User: The target is an antitermination regulator from Streptomyces, possibly one domain of it.

Target: MHSSRPQARFVKLSAAADRVSTTLEQAERSGLRRVLTSQAMIHMAEGALIVLGPMPTEDARRALADTARALNAHVHVVAEHVLNLVQGAAVPDSVFDELHRVLTRYRRDVPNDRSG

Starting antibody Fv, numbered sequentially along each chain: VH: QVQLVQSGAEVKKPGASVKVSCKAFGYNFTSHNIHWVRQAPGQGLEWVGWIDPDLGYFNYAQKFQGRVTMTRDTSISTAYMELSRLRSDDTAVYYCARHRSRRLALDIWGQGTMVTVSS VL: DIQMTQSPSSVSASVGDRVTIACRASESISDALNWYQQRPGKAPQLLIYAASNLQSGVPSRFSGSGSGTDFTLTINSLQPEDFATYYCQQDRDYPTTFGGGTKLEIK

This is the structural model for those sequences.
């Protein structure tokens, strides 16, 4: 009987945003802000997977990369989907299926099938 | 009731392209990936790739990368596979198949489309 | 790529017999193994997914077992409609790959 998970994303993003806010405004024209935001999303998604697997950091990083490769998508797109999923938002069935398949390889002590 | 119906047989010359269609009936088309699997005469099964009908994500076998394009039209519940720069060893029956949730197991198959590539 | 090896490549059997078909993966695939039946001139049909789960509508005389690299499809009390070619498929890694098939013929 557990109601909710800790939300660690605010602490990490807030600290990064404060130090980088001035640089981000200038970098918008060069696209650097998009890179920094994408990296933050990726790190948050890795954090979510570390907790939810559970799994080591290395495995979380590889799981995101494997899923992105399977979907022919950028890693930050997959990261966004992971963050949506853990917040209870809908994700496309193809994304959910690939995440489930990849995470089964990295999860410990968890059955990998929901039989019908 | 649940079924996949494919377009008819095609005869092509080497170097041409072919586009095979796969129309879904009896289920929510956007809820399942569509896979393409081919079978050369007298031979086994070979996976070509899949497309997500919802957002258009895809995965192609490396062997076909650069020659295959998978698309869909959700308004008519139809998936497509186009194979270009055809060779004689592309002669095969091409199947579309529905992805079973959470696995790459294929639970509903189309009837197949024979593609013959000859000079 | 993960190679799937089926044996035997063909088998002759009589109605009522018990038949066992083997499938071996070139590396461990846990339980990520599916079985298909293909009758002559028809599309394949899913029999078993995740090594041992029977697809809806498939007769209980079909069963699957195994994990890791070695898998078995068993047909108990063979029926006339079971004469077909059987394929295994690994679905752990891309590209998903099929075995070469086992043709089951009437003796």
């Amino acid at each position: 009987m557990h109601s909710s998970r800790p939300q660690a994303r605010f602490v990490k993003l807030s600290a990064a945003a404060d130090r980088v806010s001035t640089t981000l405004e200038q970098a918008e024209r060069s696209g650097l802000r998009r890179v920094l935001t994408s990296q933050a999303m990726i790190h948050m998604a890795e954090g979510a997977l570390i907790v939810l697997g559970p799994m080591p950091t290395e495995d979380a990083r590889r799981a995101l990369a494997d899923t992105a490769r399977a979907l022919n998508a950028h890693v930050h797109v997959v990261a966004e989907h992971v963050l949506n999923l853990v917040q209870g938002a809908a994700v496309p069935d193809s994304v959910f299926d690939e995440l489930h398949r990849v995470l089964t390889r990295y999860r410990r002590d968890v059955p990998n099938d929901r039989s019908g | 009731q649940v079924q996949l119906v494919q377009s008819g047989a095609e005869v092509k010359k080497p170097g041409a392209s072919v586009k095979v269609s796969c129309k879904a009936f009896g289920y929510n088309f956007t809820s399942h990936n569509i896979h393409w699997v081919r079978q050369a005469p007298g031979q086994g099964l070979e996976w070509v790739g899949w497309i997500d009908p919802d957002l258009g994500y895809f995965n192609y076998a490396q062997k076909f990368q650069g020659r295959v394009t998978m698309t869909r039209d959700t308004s008519i519940s139809t998936a497509y596979m186009e194979l270009s720069r055809l060779r004689s060893d592309d002669t095969a029956v091409y199947y579309c198949a529905r992805h079973r949730s959470r696995r790459l197991a294929l639970d509903i198959w189309g009837q197949g489309t024979m593609v013959t590539v000859s000079s | 790529d993960i190679q799937m090896t089926q044996s035997p490549s063909s088998v002759s059997a009589s109605v009522g017999d018990r038949v066992t078909i083997a499938c071996r993966a070139s590396e461990s695939i846990s339980d990520a193994l599916n079985w298909y039946q293909q009758r002559p001139g028809k599309a394949p049909q899913l029999l078993i997914y995740a090594a041992s789960n029977l697809q809806s509508g498939v007769p209980s005389r079909f069963s699957g077992s195994g994990s890791g690299t070695d898998f078995t499809l068993t047909i108990n009390s063979l029926q006339p409609e079971d004469f077909a070619t059987y394929y295994c498929q690994q679905d752990r890694d891309y590209p998903t790959t099929f075995g070469g098939g086992t043709k089951l013929e009437i003796k």

All structures and binding effects here are computed predictions, not experimental findings.

Does VH R102Y strengthen or weaken the complex?

Reply: It is predicted to weaken it. VH Arg102, in CDR-H3, lies against target Phe96 and His100, and its backbone hydrogen-bonds to target Asp97. Tyrosine replaces a flexible, positive side chain with a neutral ring. The mutant has no reliable modelled pose, so its contacts are unknown. The starting design remains the reference.

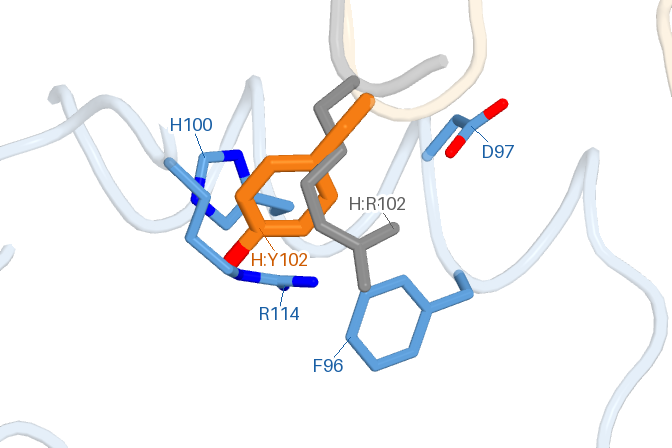
VH R102Y is overlaid on the reference pose, with the old side chain gray, the new one orange, and target Phe96, Asp97 and His100 blue. Only one of the repeated predictions is pictured each time, with dashes for its possible hydrogen bonds; the text goes by what most predictions agree on, which may be fewer bonds.

User: Predict the consequence of VH R100Y + R102Y + R103Y for target engagement.

Reply: Probably weaker engagement, by the prediction. Beside VH Arg102, VH Arg100 and Arg103 only graze target Gly116 and Asp113, respectively. The edits strip three positive charges from CDR-H3 and crowd it with rings, but the resulting pose is uncertain and their effects cannot be separated.

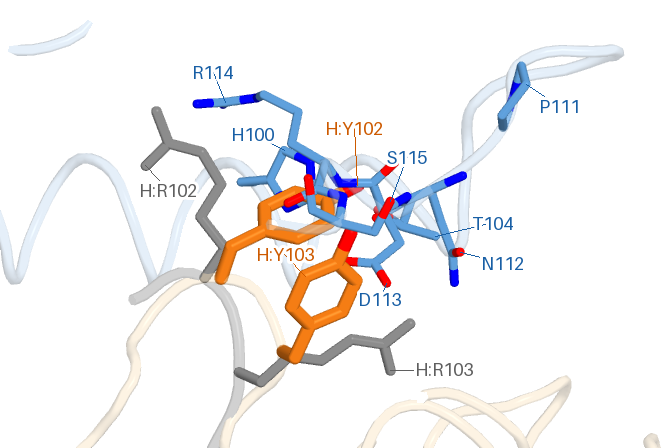
VH R102Y and R103Y are overlaid on the reference pose near target His100, Asp113 and Arg114.

User: What is your verdict on VH Y57M: a help, a hindrance, or neither?

Reply: A predicted hindrance. VH Tyr57, in CDR-H2, nestles against target Leu71, Ala73 and Val95 and hydrogen-bonds to target His81. Methionine is hydrophobic but has neither the ring nor the hydroxyl, a plausible cause, although the mutant cannot be placed with confidence.

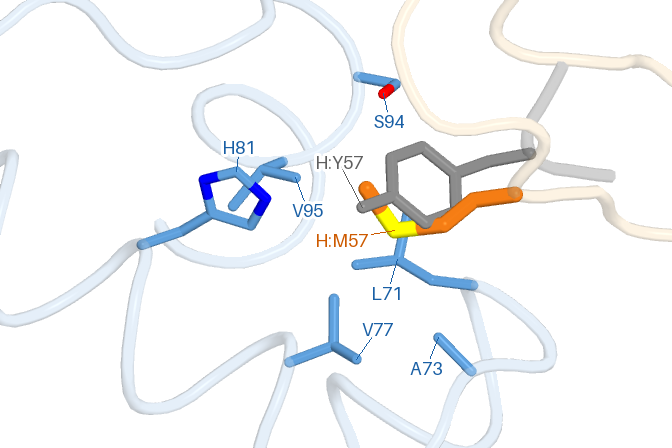
VH Y57M is shown with target Leu71, Ala73, His81 and Val95.

User: In what direction, if any, would VH W50N move binding?

Reply: Downward, as modelled. VH Trp50, in CDR-H2, rests against target Leu71 and Glu98. The much smaller, polar asparagine probably cannot cover the same surface, though no dependable pose shows what it does instead.

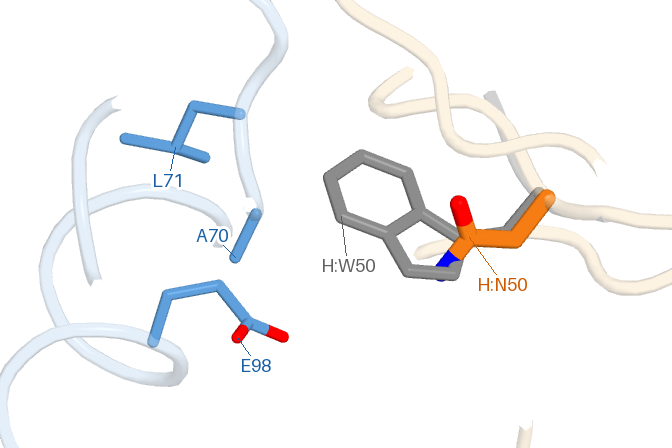
VH W50N is overlaid on the reference pose beside target Ala70, Leu71 and Glu98.

User: Does VH R102S strengthen or weaken the complex?

Reply: The computed complex is weaker. Serine could in principle keep the backbone hydrogen bond to target Asp97, but it lacks the reach that brings arginine against target Phe96 and His100. That explanation is tentative, since the mutant's placement is unresolved.

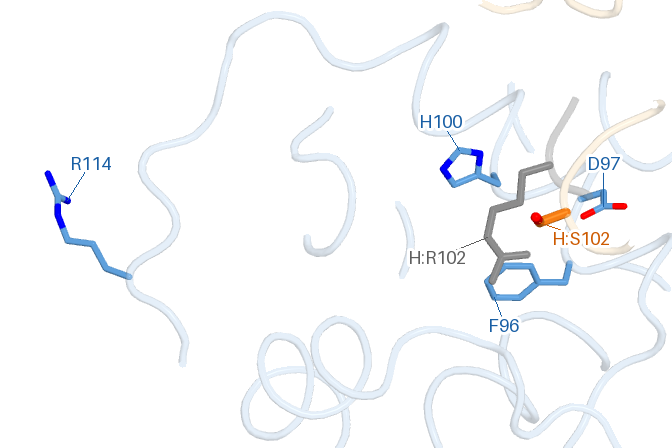
VH R102S is shown with target Phe96, Asp97 and His100.

User: Predict what VH L55A does to target engagement.

Reply: Stronger engagement is expected. In CDR-H2, alanine touches target Pro92 just as leucine does, but the pose shifts and VH Trp50 gains contact with target Ser94. The shorter side chain may let the loop settle more comfortably. This mutant becomes the reference.

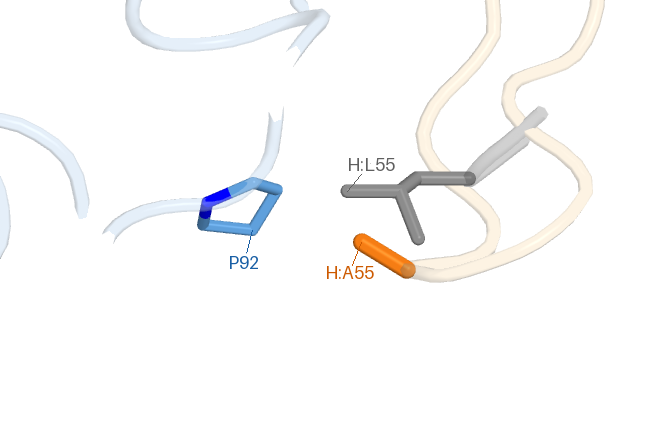
VH L55A is shown beside target Pro92.

User: Is VH Y57N + VH R102E + VL D93N a help, a hindrance, or neither?

Reply: A large predicted hindrance, with no trustworthy pose. The edits remove the VH Tyr57 ring, which now also reaches target Val77, and the charge that pairs VL Asp93, in CDR-L3, with target Arg105. They also replace the arginine against target Phe96 with a glutamate that target Asp97 might repel. Any of these could contribute.

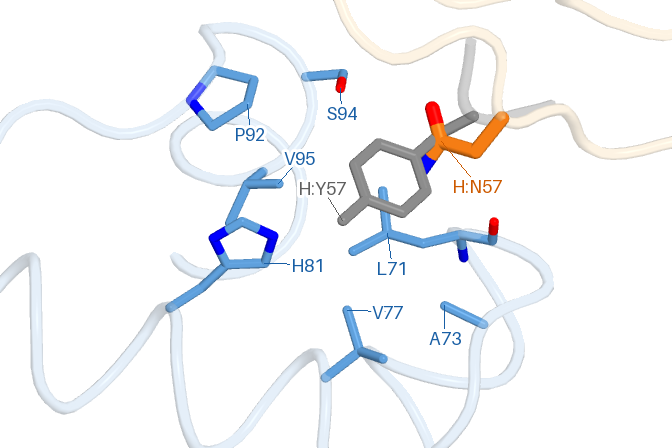
VH Y57N is overlaid on the reference pose among target Leu71, Val77, His81 and Val95.

User: Which way, if any, would VH F58T + VH R102S + VL R92L move binding?

Reply: Downward, in the prediction. In CDR-H2, VH Thr58 exchanges phenylalanine's packing against target Asn72 for hydrogen bonds to it, including one between backbones. VH Ser102 loses target Phe96 and only brushes Asp97. In CDR-L3, VL Arg92 lies along target Arg105 and bonds through its backbone to target Arg101, whereas leucine merely skims Arg101. VL Asp93 gains packing against target Arg105, but the losses apparently outweigh the gains.

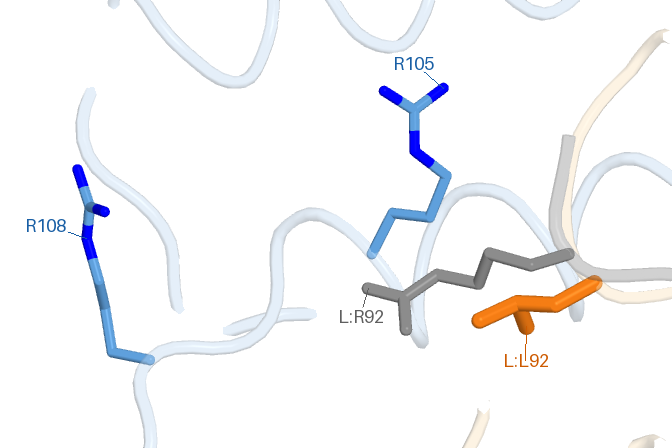
VL R92L is shown with target Arg105 and Arg108.

User: Does VH N59F + VH R102Y + VL Y49E strengthen or weaken the complex?

Reply: It is predicted to weaken it greatly. VH Asn59, in CDR-H2, hydrogen-bonds to the backbone of target Ala70, which a phenylalanine side chain cannot do. VH R102Y, unfavorable alone in the starting design, replaces the residue against target Phe96, while framework VL Tyr49 has no consistent target contact. Without a credible pose, the cause stays open.

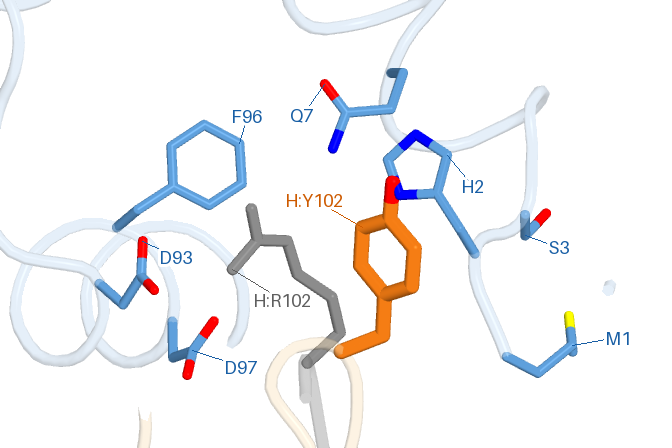
VH R102Y is overlaid on the reference pose near target Asp93, Phe96 and Asp97.

User: Predict the consequence of VH R102I + VL D91E + VL Y94L.

Reply: Much weaker engagement is expected. VL Tyr94, in CDR-L3, sits against target Ala70, Glu98 and Arg101 and hydrogen-bonds to Glu98, a bond leucine's side chain cannot supply. VL Asp91 has only a glancing contact with target Arg101, and VH Arg102 leans on target Phe96. The mutant's geometry is uncertain, and no single edit can be blamed.

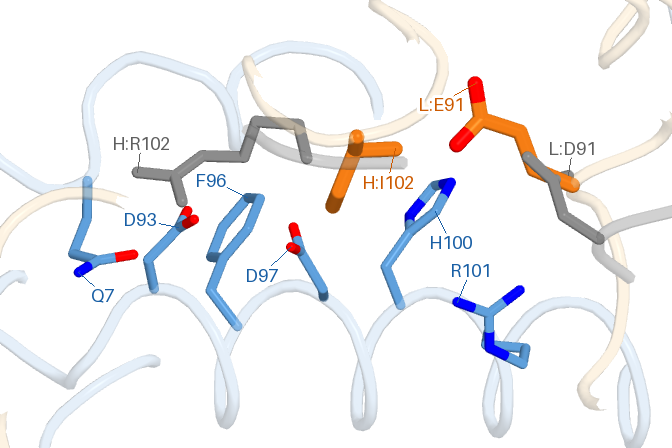
VH R102I and VL D91E are shown with target Phe96, Asp97 and Arg101.

User: What is your verdict on VH N33R + VH F58T + VL D93S?

Reply: A predicted help. VH Asn33, in CDR-H1, hardly reaches target Ser94, whereas arginine lies against Ser94 and Glu98 and forms salt bridges with target Asp97 and Glu98. VH Thr58 trades packing against target Asn72 for faint contacts, and VL Ser93 gives up the salt bridge to target Arg105. A long, positive side chain at that acidic pair plausibly outweighs these losses, though it is not tested alone. All three edits pass into the new reference.

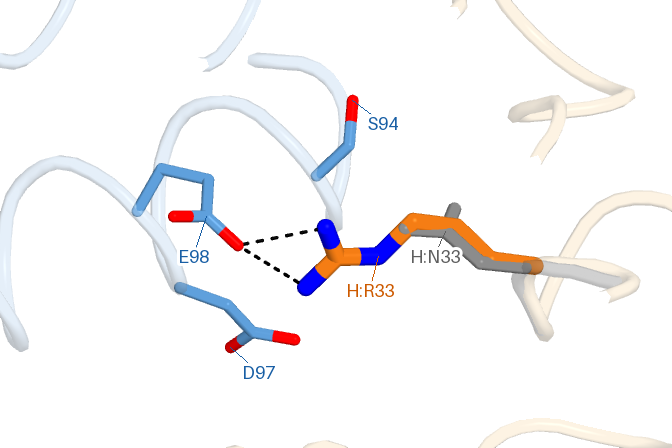
VH N33R is shown with target Ser94, Asp97 and Glu98.

User: In what direction, if any, would VH Y57F move binding?

Reply: Downward, as computed. Phenylalanine keeps the contacts with target Leu71, Ala73 and Val95 and adds Val77, while VH Asp52 gains a hydrogen bond to the backbone of target Ser94. The bond to target His81 disappears, however, which suggests that tyrosine's hydroxyl matters even when the ring is well seated.

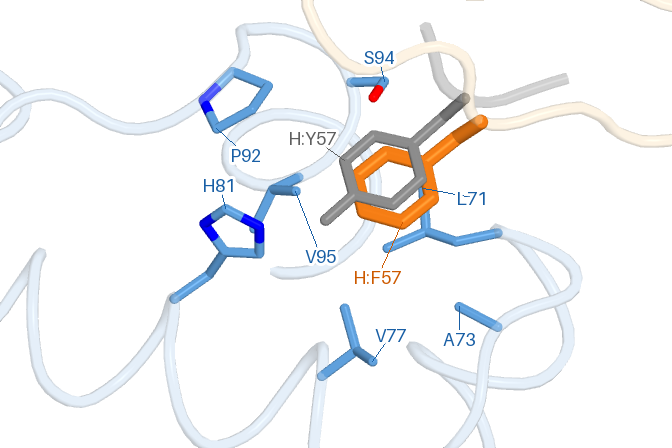
VH Y57F is shown with target Leu71, Ala73, Val77, His81 and Val95.

User: Does VH H99D + R102S + L104D strengthen or weaken the complex?

Reply: The modelled complex is far weaker, and its pose is unreliable. In the reference's CDR-H3, VH His99 grazes target Asp97, VH Arg102 meets target Phe96, and VH Leu104 brushes target Glu98 and Arg101. Two new aspartates near the target's acidic pair may be repelled, although the effects are not separated.

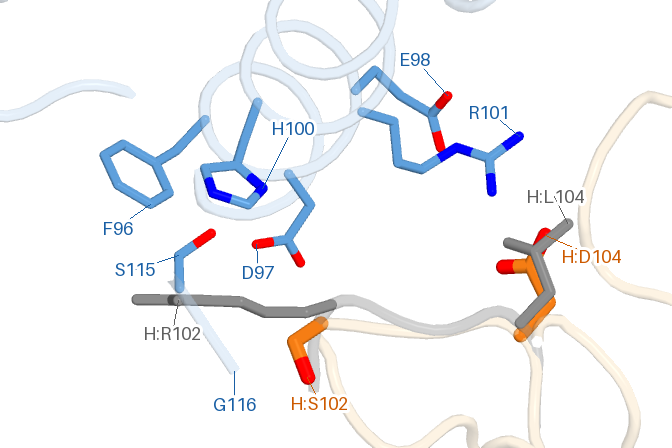
VH R102S and L104D are overlaid on the reference pose near target Phe96, Asp97, Glu98 and Arg101.

User: Predict how VH Y57M + T58F + L104Y affects engagement.

Reply: The prediction is much weaker engagement. VH Met57 keeps target Leu71 and Val95 but loses Ala73 and the hydrogen bond to His81. VH Phe58 regains packing against target Asn72, while VH Tyr104 fails to hold even leucine's light contacts. The earlier single edits make VH position 57 a likely contributor, though perhaps not the only one.

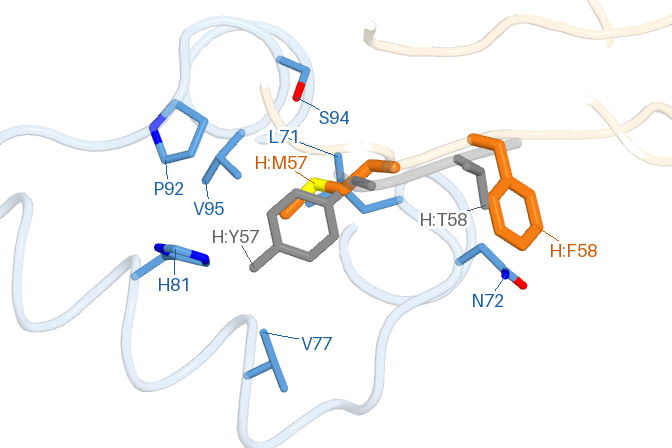
VH Y57M and T58F are shown with target Leu71, Asn72, His81 and Val95.

User: On the current reference, is VH R102S a help, a hindrance, or neither?

Reply: Neither, really: predicted binding is about the same, and the reference stays. Arginine's contact with target Phe96 goes, and serine makes no lasting replacement. Since the same edit hurts the starting design, its cost seems to depend on the background. Perhaps VH Arg33 now secures this part of the target, although other residues differ too.

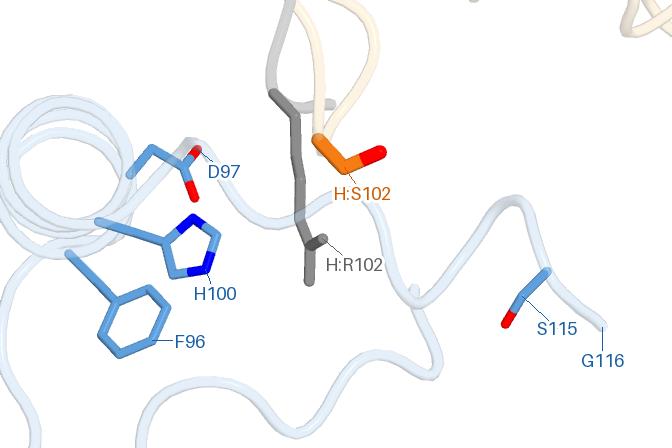
VH R102S is shown near target Phe96, Asp97 and His100.

User: Which way, if any, would VH T58F alone move binding?

Reply: Upward, as modelled. Threonine only skims target Ala70, Leu71 and Asn72, whereas phenylalanine rests against Asn72, probably helped by its broad ring. This suggests that the earlier gain with VH N33R + VH F58T + VL D93S comes despite the threonine. With the starting residue restored here, this mutant becomes the reference.

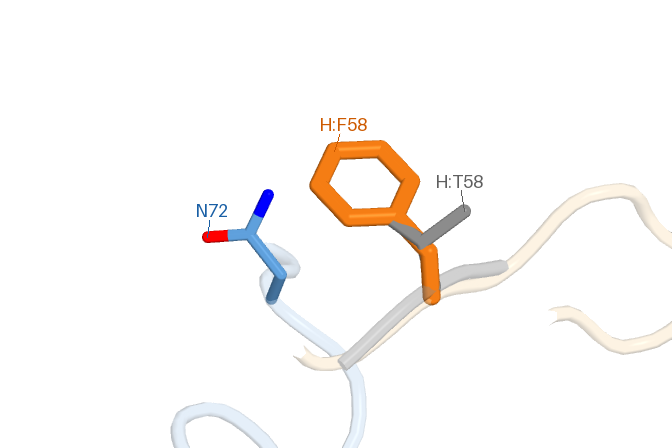
VH T58F is shown beside target Asn72.

User: Does VL S30Y + S93K + Y94A strengthen or weaken the complex?

Reply: It is predicted to weaken it sharply. VL Ala94 loses tyrosine's packing and hydrogen bond with target Glu98, leaving faint contacts with Ala70 and Arg101. VL Lys93 lies against target Arg105, bringing like charges together, and VL Tyr30, in CDR-L1, just reaches target Arg114. Elsewhere, VH Asn59 gains a hydrogen bond to the backbone of target Arg69, but VH Arg102 loses target Phe96 and the salt bridge it makes to Asp97 in this reference. Losing VL Tyr94 is a plausible cause, but it is not isolated.

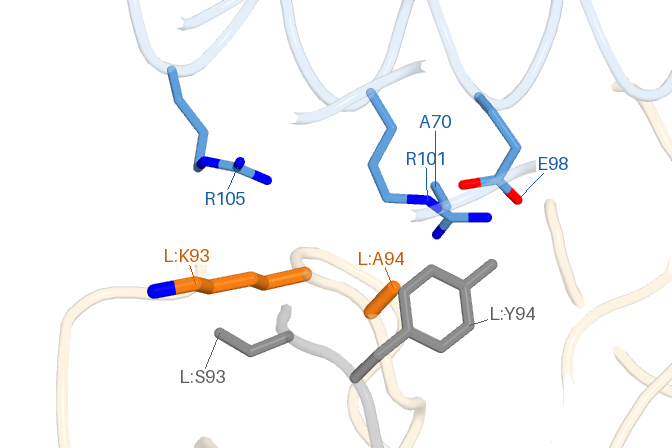
VL Y94A and S93K are shown with target Ala70, Glu98, Arg101 and Arg105.

User: Which design is best overall?

Reply: The current reference, carrying VH N33R + VH L55A + VL D93S. It is predicted to bind far better than the start, with moderate confidence in the modelled interface.

Its sequence: VH: QVQLVQSGAEVKKPGASVKVSCKAFGYNFTSHRIHWVRQAPGQGLEWVGWIDPDAGYFNYAQKFQGRVTMTRDTSISTAYMELSRLRSDDTAVYYCARHRSRRLALDIWGQGTMVTVSS VL: DIQMTQSPSSVSASVGDRVTIACRASESISDALNWYQQRPGKAPQLLIYAASNLQSGVPSRFSGSGSGTDFTLTINSLQPEDFATYYCQQDRSYPTTFGGGTKLEIK

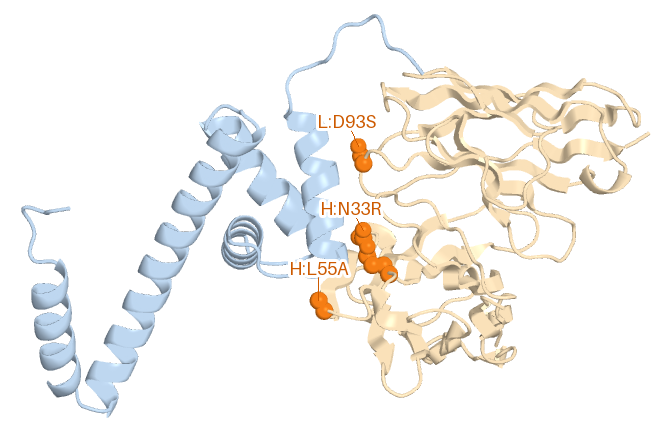
The whole complex shows the target in pale blue and the binder in pale orange, with side chains that differ from the start as orange spheres.

User: What does this target want from a binder?

Reply: On this largely helical site, the predictions favor an aromatic CDR-H2. VH Tyr57 supplies a ring for target Leu71, Ala73, Val77 and Val95 and a hydroxyl for His81. VH Phe58 covers target Asn72, VH Trp50 meets target Glu98, and a small alanine at VH position 55 is preferred to leucine beside target Pro92. Polar VH Asp52 and Asn59 hydrogen-bond to target Ser94 and the Ala70 backbone, respectively.

Around target Asp97 and Glu98, they favor positive charges and hydrogen-bond donors: VH Arg33, VL Tyr94 and, depending on the background, VH Arg102. Support for the first two comes only from combined edits. Target Arg101 is held by VH Leu104 and the backbones of VL Asp91 and Arg92, while a salt bridge to target Arg105 appears dispensable.

The predictions argue against shrinking the interface aromatics or removing the VH Tyr57 hydroxyl and, less certainly, against adding acidic CDR-H3 residues near target Asp97 and Glu98.